The target was the Mor transcription activator domain-containing protein.

Target sequence: MNAYELLILNRNILQVMDGVSLDVGDVKYIPVYQDYVRLSQEGHKKTYIMQYLSDEYNIAERTIYRIIDKFSTTVNI

Starting antibody Fv, numbered sequentially along each chain: VH: EVQLQQSGAELVKAGASVKLSCPASGLDIDDYPTHWVKQRPEQGLEWIGRIAPEVPDSKFDPKFQGKATITADTSSNTAYLQLSSLTSEDTAVYYCARHRGAEGEYWGQGTTLTVSS VL: DIQMTQSSSSFSVSLGDRVTITCKATEDLGGELAWYQQKPGSAPRLLISGASKLATGVPSRFSGSGSGKDYTLSITSLQTEDVATYYCQQYYKIIETFGGGTKLEIK

The predicted pose of the binder on its target:
Amino acid sequence: MNAYELLILNRNILQVMDGVSLDVGDVKYIPVYQDYVRLSQEGHKKTYIMQYLSDEYNIAERTIYRIIDKFSTTVNI
Amino acid sequence: EVQLQQSGAELVKAGASVKLSCPASGLDIDDYPTHWVKQRPEQGLEWIGRIAPEVPDSKFDPKFQGKATITADTSSNTAYLQLSSLTSEDTAVYYCARHRGAEGEYWGQGTTLTVSS
Amino acid sequence: DIQMTQSSSSFSVSLGDRVTITCKATEDLGGELAWYQQKPGSAPRLLISGASKLATGVPSRFSGSGSGKDYTLSITSLQTEDVATYYCQQYYKIIETFGGGTKLEIK
């Protein structure tokens, strides 16, 4: 399979992702969001969760806030 | 209205310490981290560090390790920057800033520190 | 730590010009980059966050682009009030860093 064939095969989902500004590179943040959901369900305060995730992943809090906001956005397929 | 009303200009002798304050109004310092930024005369911006609101923890650019201490007092809604063993290299304007997620950010007006020999 | 390089320390520009300012990082930022404008005697003003998101109240003649390690701030139809120094800042890592700044000067 070449790159053209990969794009054609995934054309519809890639257009949806583009429409909501979701990047393929955001896949690396999936563990961050999964931890956020788990810690939220355990009843931890949001500011504590953001500090925890920042330290755990060595990512600035500003970025953690952006990731969580972005991943929480509803997408229509 | 959100305001970061930084303390007034300081003139301090070399070798001493100084504590600069950043009282906030219109928001709680517990909601988001507070950052400190240095700017020497006619020079660029330098990120010093920040204090996170929960389980107070401060992080610094390594070049400020041992120079800077960042603290917060929730009862007065104020963040602080303490600088030790002052030298002429510490003469600068110091800004505090708050980042409010997707809603933008707020900057203090800056505090001018002058270190005299 | 991630270092940020703005290749030009200053540009001579004319009113109405299109101006492009570049910023290069030593590591992939994933778009976690801000652009600031600073005028003498004032605090920095946020223009762009997330590499391309225009901050509230910033004129639409400002735009940001880029990905990975390379980022750009563009100003179309330069105005007198746009004469300032511009800084990029990465906030991908917990230790944040600014670029060295690019000053715009009128010819």

All structures and binding effects described here were predicted by computation rather than measured.

## Variant 1

Light-chain G30D+G50W left the predicted stability of the complex about unchanged. The replacements put an acidic side chain in CDR-L1 and a bulky aromatic one in CDR-L2, both in place of glycine. Neither the starting design nor the variant could be placed reliably on the target, so contacts could not be compared. The starting design remained the template, the design on which the next variant was built.

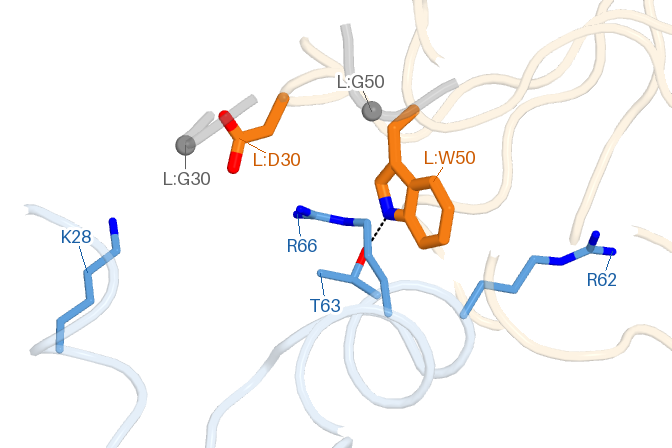
Light-chain G30D+G50W with target Lys28, Arg62, Thr63 and Arg66, showing old side chains in gray, new ones in orange and target residues in blue. Each close-up shows one of several predicted models, with close polar atoms joined by dashes; some don't hold up in repeat predictions, and the text doesn't count them.

## Variant 2

Predicted binding after heavy-chain D30E+E105Q was much stronger, and a defined binding pose emerged. In CDR-H1, Glu30 hydrogen-bonded through its backbone to target Gln51, while Gln105, now uncharged, only grazed target Arg62 from CDR-H3. These modest contacts did not explain so large a gain, and neither replacement was tested alone. Both entered the template.

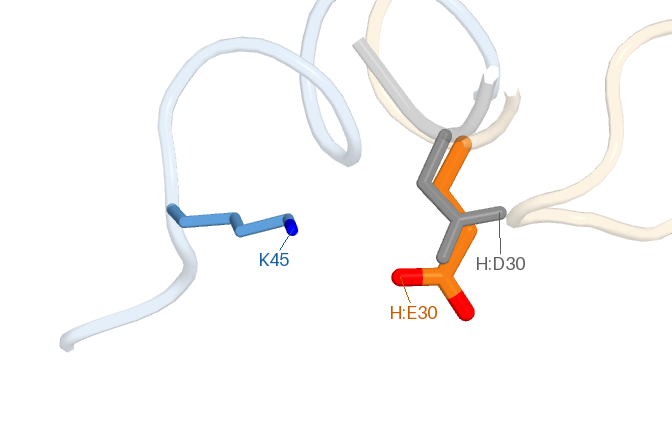
Heavy-chain D30E with target Lys45, the old binder overlaid on the new pose.

## Variant 3

The heavy-chain Y32R+G101Y variant showed greatly reduced predicted binding. Tyr32 in CDR-H1 had made no consistent contact, and Gly101 in CDR-H3 had only brushed target Arg62 and Tyr65. The variant had no reliable pose. A ring at position 101 may have crowded the interface, or the added positive charge may have suited this basic surface poorly.

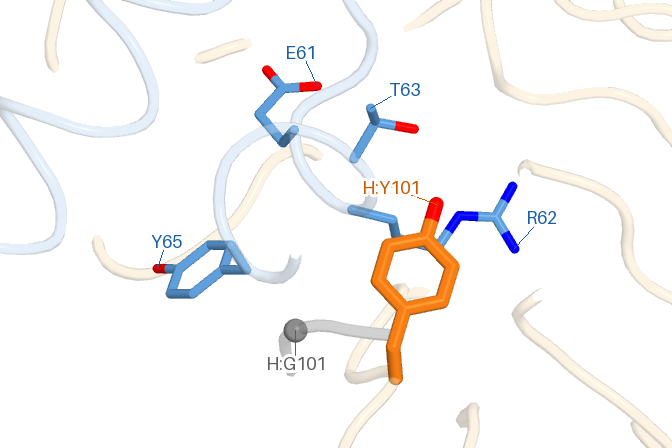
Heavy-chain G101Y overlaid on the earlier pose, with target Glu61, Arg62, Thr63 and Tyr65.

## Variant 4

When heavy-chain R50E + light-chain Y92L was introduced, predicted affinity fell sharply. Arg50 in CDR-H2 had formed salt bridges with target Asp55 and Glu61, and Tyr92 in CDR-L3 had hydrogen-bonded to target Lys28. No dependable pose remained. Glutamate would face those acids with a like charge, and the leucine side chain cannot hydrogen-bond, so either replacement could have been responsible.

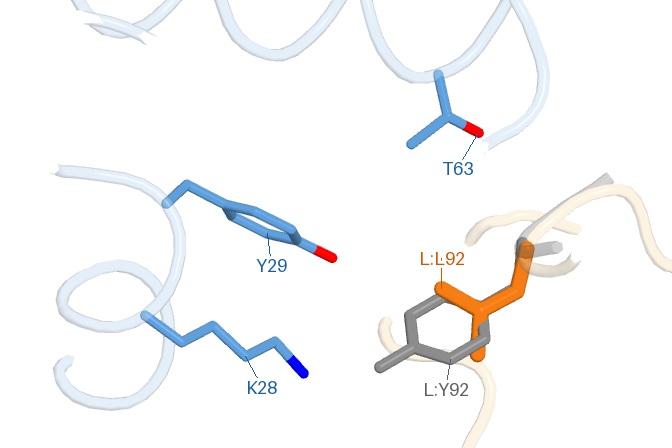
Light-chain Y92L overlaid on the earlier pose, with target Lys28, Tyr29 and Thr63.

## Variant 5

Light-chain Y92N+I94L was a large loss for predicted binding. In CDR-L3, Asn92 lost the hydrogen bond to target Lys28 and barely reached target Ala60. Ile94 had rested against target Ser54, Asp55, Asn58 and Ile59, with a backbone-to-backbone hydrogen bond to Asn58; Leu94 lay against target Glu61 instead.

The pose shifted, and heavy-chain CDR-H1 traded contacts with target Thr47 and Gln51 for others with Lys46 and Tyr65. This suggested that CDR-L3 helped position the whole antibody.

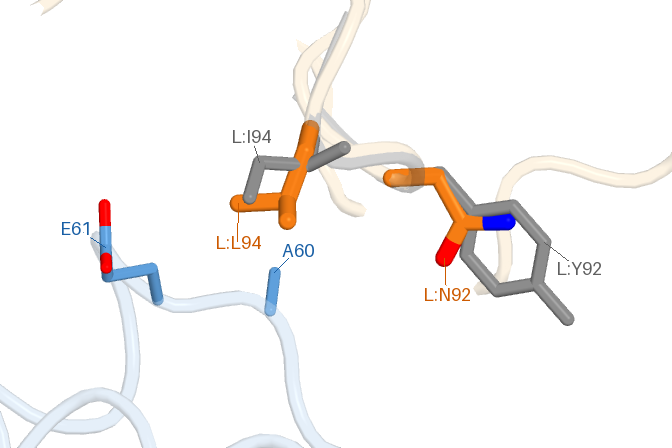
Light-chain Y92N+I94L with target Ala60 and Glu61, the old binder overlaid on the new pose.

## Variant 6

As a result of light-chain G30E, predicted affinity was gained. Gly30 in CDR-L1 had made no lasting contact, whereas Glu30 formed a salt bridge with target Lys28 and a hydrogen bond with target Tyr29. These apparently outweighed the nearby like charge of target Asp26 and the loss of packing between heavy-chain Val55 and target Tyr52. The replacement joined the template.

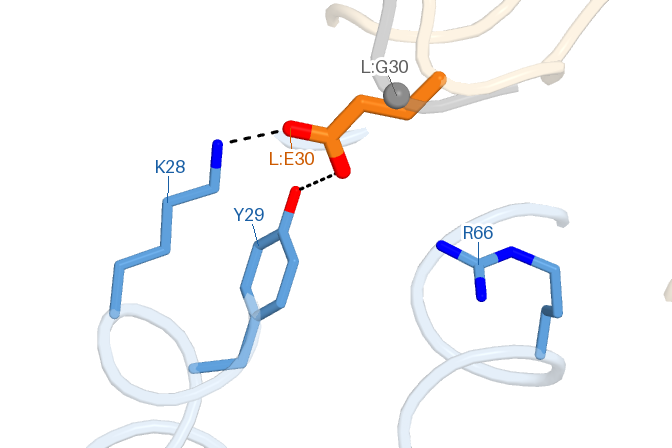
Light-chain G30E with target Lys28, Tyr29 and Arg66.

## Variant 7

Light-chain Y92L+K93S strongly destabilized the modelled complex, leaving no reliable pose. Leucine removed the hydroxyl available for bonding to target Lys28, and serine replaced a lysine that had only skimmed target Asn58, Ile59 and Ala60. The loss of Tyr92 seemed the likelier cause, although this pair did not isolate it.

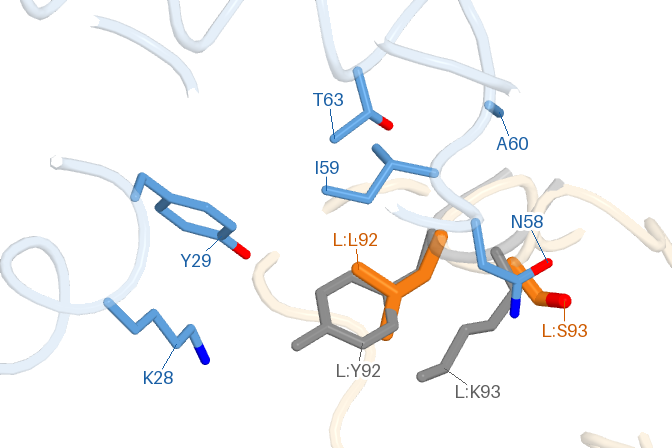
Light-chain Y92L+K93S overlaid on the earlier pose, with target Lys28, Tyr29, Asn58, Ile59 and Ala60.

## Variant 8

Predicted binding after heavy-chain P53I + light-chain K93S was weaker. Pro53 in CDR-H2 had lightly touched target Gln51; Ile53 made a backbone hydrogen bond to target Thr47, and Ser93 made no steady contact. The pose moved, bringing heavy-chain Glu30 against target Lys45, Lys46 and Thr47 but breaking its bond to Gln51 and the salt bridge from heavy-chain Asp31 to target Lys45. The rigid proline may have maintained a useful loop shape.

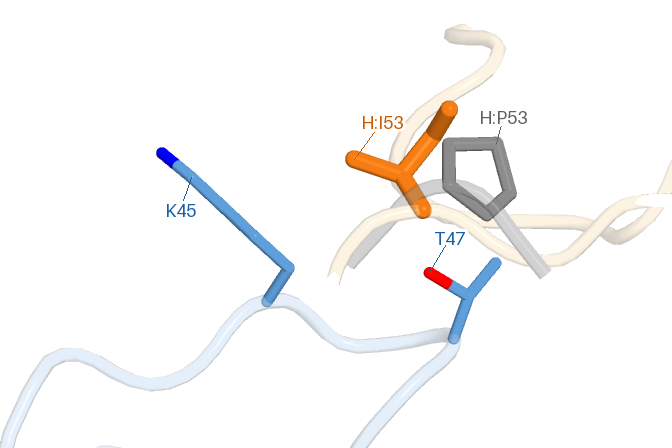
Heavy-chain P53I with target Lys45 and Thr47, the old binder overlaid on the new pose.

## Variant 9

The light-chain Y92G variant showed far poorer predicted binding. The side chain that had bonded to target Lys28 was gone, and the antibody no longer settled into a clear pose. This isolated the importance of Tyr92. Together with the leucine and asparagine variants, it suggested a need for both the reach of the ring and its polar tip.

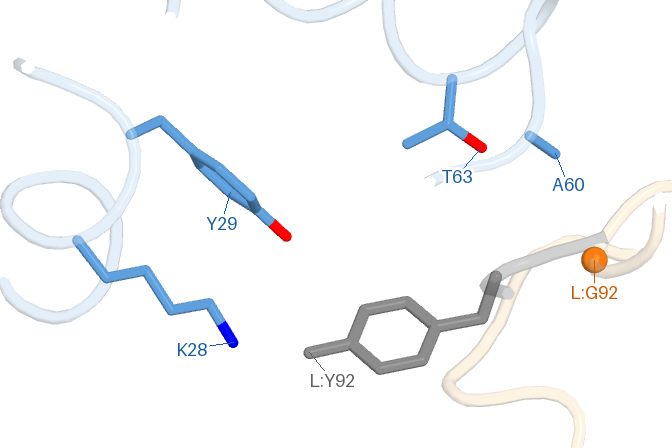
Light-chain Y92G with target Lys28, Tyr29, Ala60 and Thr63.

## Variant 10

With heavy-chain P53V + light-chain Y91R in the binder, predicted affinity dropped steeply. Val53, like proline, only grazed target Gln51. Arg91 in CDR-L3 kept the tyrosine's packing against target Arg62 and backbone bond to target Thr63, but placed a positive charge beside Arg62. Heavy-chain Glu54 also lost contacts with target Thr47, Tyr48 and Gln51. Charge repulsion, a disturbed CDR-H2 or both could have caused the drop.

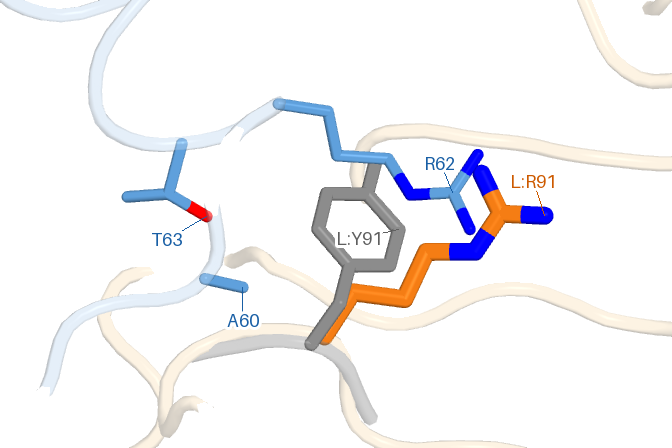
Light-chain Y91R with target Ala60, Arg62 and Thr63.

## Variant 11

Heavy-chain R50H was a major loss for predicted binding, and no dependable pose was found. Histidine is shorter than arginine and mostly uncharged, so it probably could not maintain the salt bridges to target Asp55 and Glu61. As with the earlier glutamate, the result pointed to a need for a long, positive side chain here.

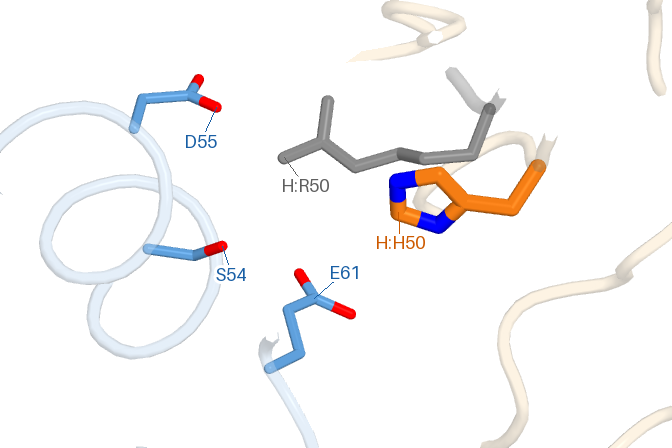
Heavy-chain R50H with target Ser54, Asp55 and Glu61.

## Variant 12

As a result of heavy-chain V55Y + light-chain I94L, much predicted affinity was lost. In CDR-H2, Tyr55 extended the valine's packing on target Gln51 to Tyr48, Tyr52 and Asp55. Leu94, however, retained only packing on target Asp55 and Asn58, without the backbone bond. Heavy-chain Asp31 and Pro33 also lost packing on target Thr47 and Gln51, respectively. Both variants containing I94L fared badly, suggesting that isoleucine's branching fitted better, though neither isolated it.

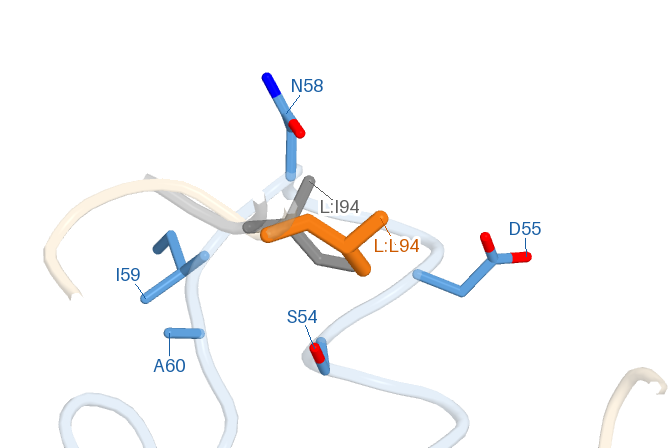
Light-chain I94L with target Ser54, Asp55, Asn58, Ile59 and Ala60.

## Variant 13

Heavy-chain E54A+V55I stabilized the modelled complex. Ala54 gave up the glutamate's salt bridge to target Lys45 and hydrogen bonds to target Thr47 and Tyr48, but kept packing on Tyr48 and a backbone bond to Gln51. Ile55 spread from target Gln51 onto Tyr48, Tyr52 and Asp55.

Broader nonpolar contact may have outweighed the lost polar bonds. However, Tyr55 had reached the same residues in variant 12, so coverage alone did not ensure a gain. Both replacements entered the template, with their separate contributions unresolved.

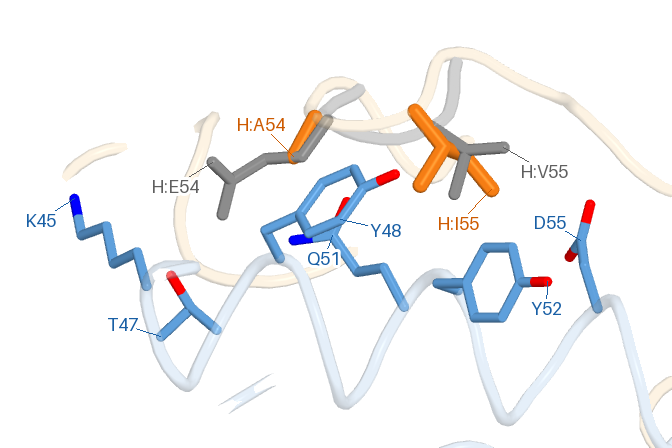
Heavy-chain E54A+V55I with target Lys45, Thr47, Tyr48, Gln51, Tyr52 and Asp55.

## Variant 14

Predicted binding after heavy-chain P33R+G101N was much weaker, with no reliable pose. Pro33 in CDR-H1 had nestled against target Gln51 and Glu61, while Gly101 had brushed target Arg62 and Tyr65. Both new side chains were larger and may not have fitted, and removing proline may also have loosened the loop.

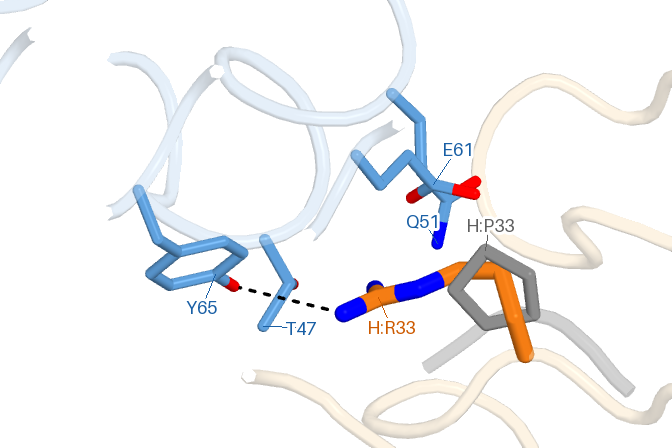
Heavy-chain P33R with target Thr47, Gln51, Glu61 and Tyr65.

## Variant 15

The heavy-chain Y32L + light-chain E32A variant showed sharply reduced predicted binding and could not be placed with confidence. Heavy-chain Tyr32 had made only glancing contact with target Thr47, Gln51 and Tyr65. Light-chain Glu32 in CDR-L1 had hydrogen-bonded to target Thr63 and formed a salt bridge with target Arg66. Losing that carboxylate was the more plausible cause, although it was not tested alone.

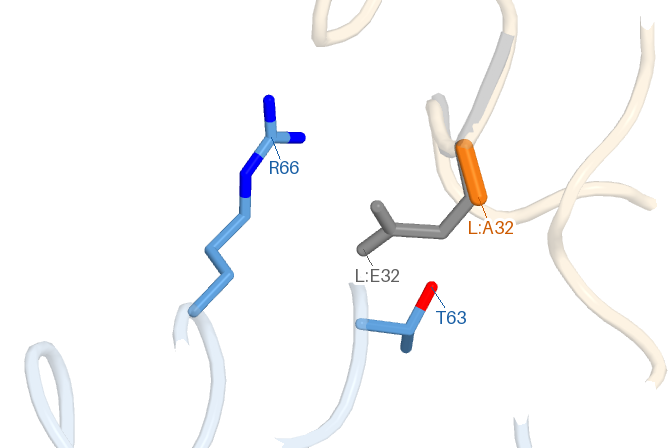
Light-chain E32A overlaid on the earlier pose, with target Thr63 and Arg66.

## Final design and target preferences

The best design was variant 13, carrying heavy-chain D30E+E54A+V55I+E105Q and light-chain G30E. Its predicted binding was far better than that of the starting design, and its interface was modelled with moderate confidence.

Final sequence: VH: EVQLQQSGAELVKAGASVKLSCPASGLDIEDYPTHWVKQRPEQGLEWIGRIAPAIPDSKFDPKFQGKATITADTSSNTAYLQLSSLTSEDTAVYYCARHRGAEGQYWGQGTTLTVSS VL: DIQMTQSSSSFSVSLGDRVTITCKATEDLEGELAWYQQKPGSAPRLLISGASKLATGVPSRFSGSGSGKDYTLSITSLQTEDVATYYCQQYYKIIETFGGGTKLEIK

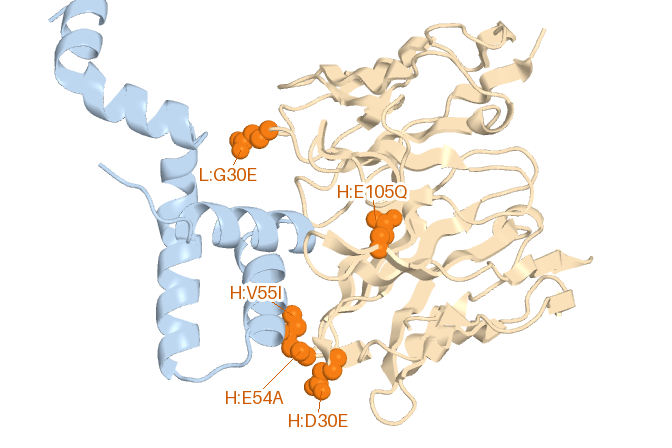
The final complex, with the target in pale blue, the binder in pale orange and side chains that differ from the start as orange spheres.

The predictions favored matching charge patch by patch. Target Asp55 paired with positive heavy-chain Arg50 and Lys59, while target Lys28, Arg66 and Arg62 paired with light-chain Glu30, Glu32 and Glu96, respectively. Target Arg62 was further held by light-chain Tyr36, Gln89 and Tyr91 and heavy-chain His99.

They also favored a long, hydrogen-bonding tyrosine at light-chain 92 and a branched isoleucine at light-chain 94. Around target Tyr48, Gln51 and Tyr52, the preferred heavy-chain combination was a small residue at 54 with isoleucine at 55, alongside CDR-H1 backbone bonds to Gln51. Heavy-chain Glu30 and Gln105 were favored as a pair.

The predictions argued most directly against shortening heavy-chain Arg50 or light-chain Tyr92. Less certainly, because the evidence came from paired replacements, they disfavored positive charge beside target Arg62, removal of light-chain Glu32, leucine at light-chain 94, and replacement of heavy-chain Pro33, Tyr32, Pro53 or Gly101.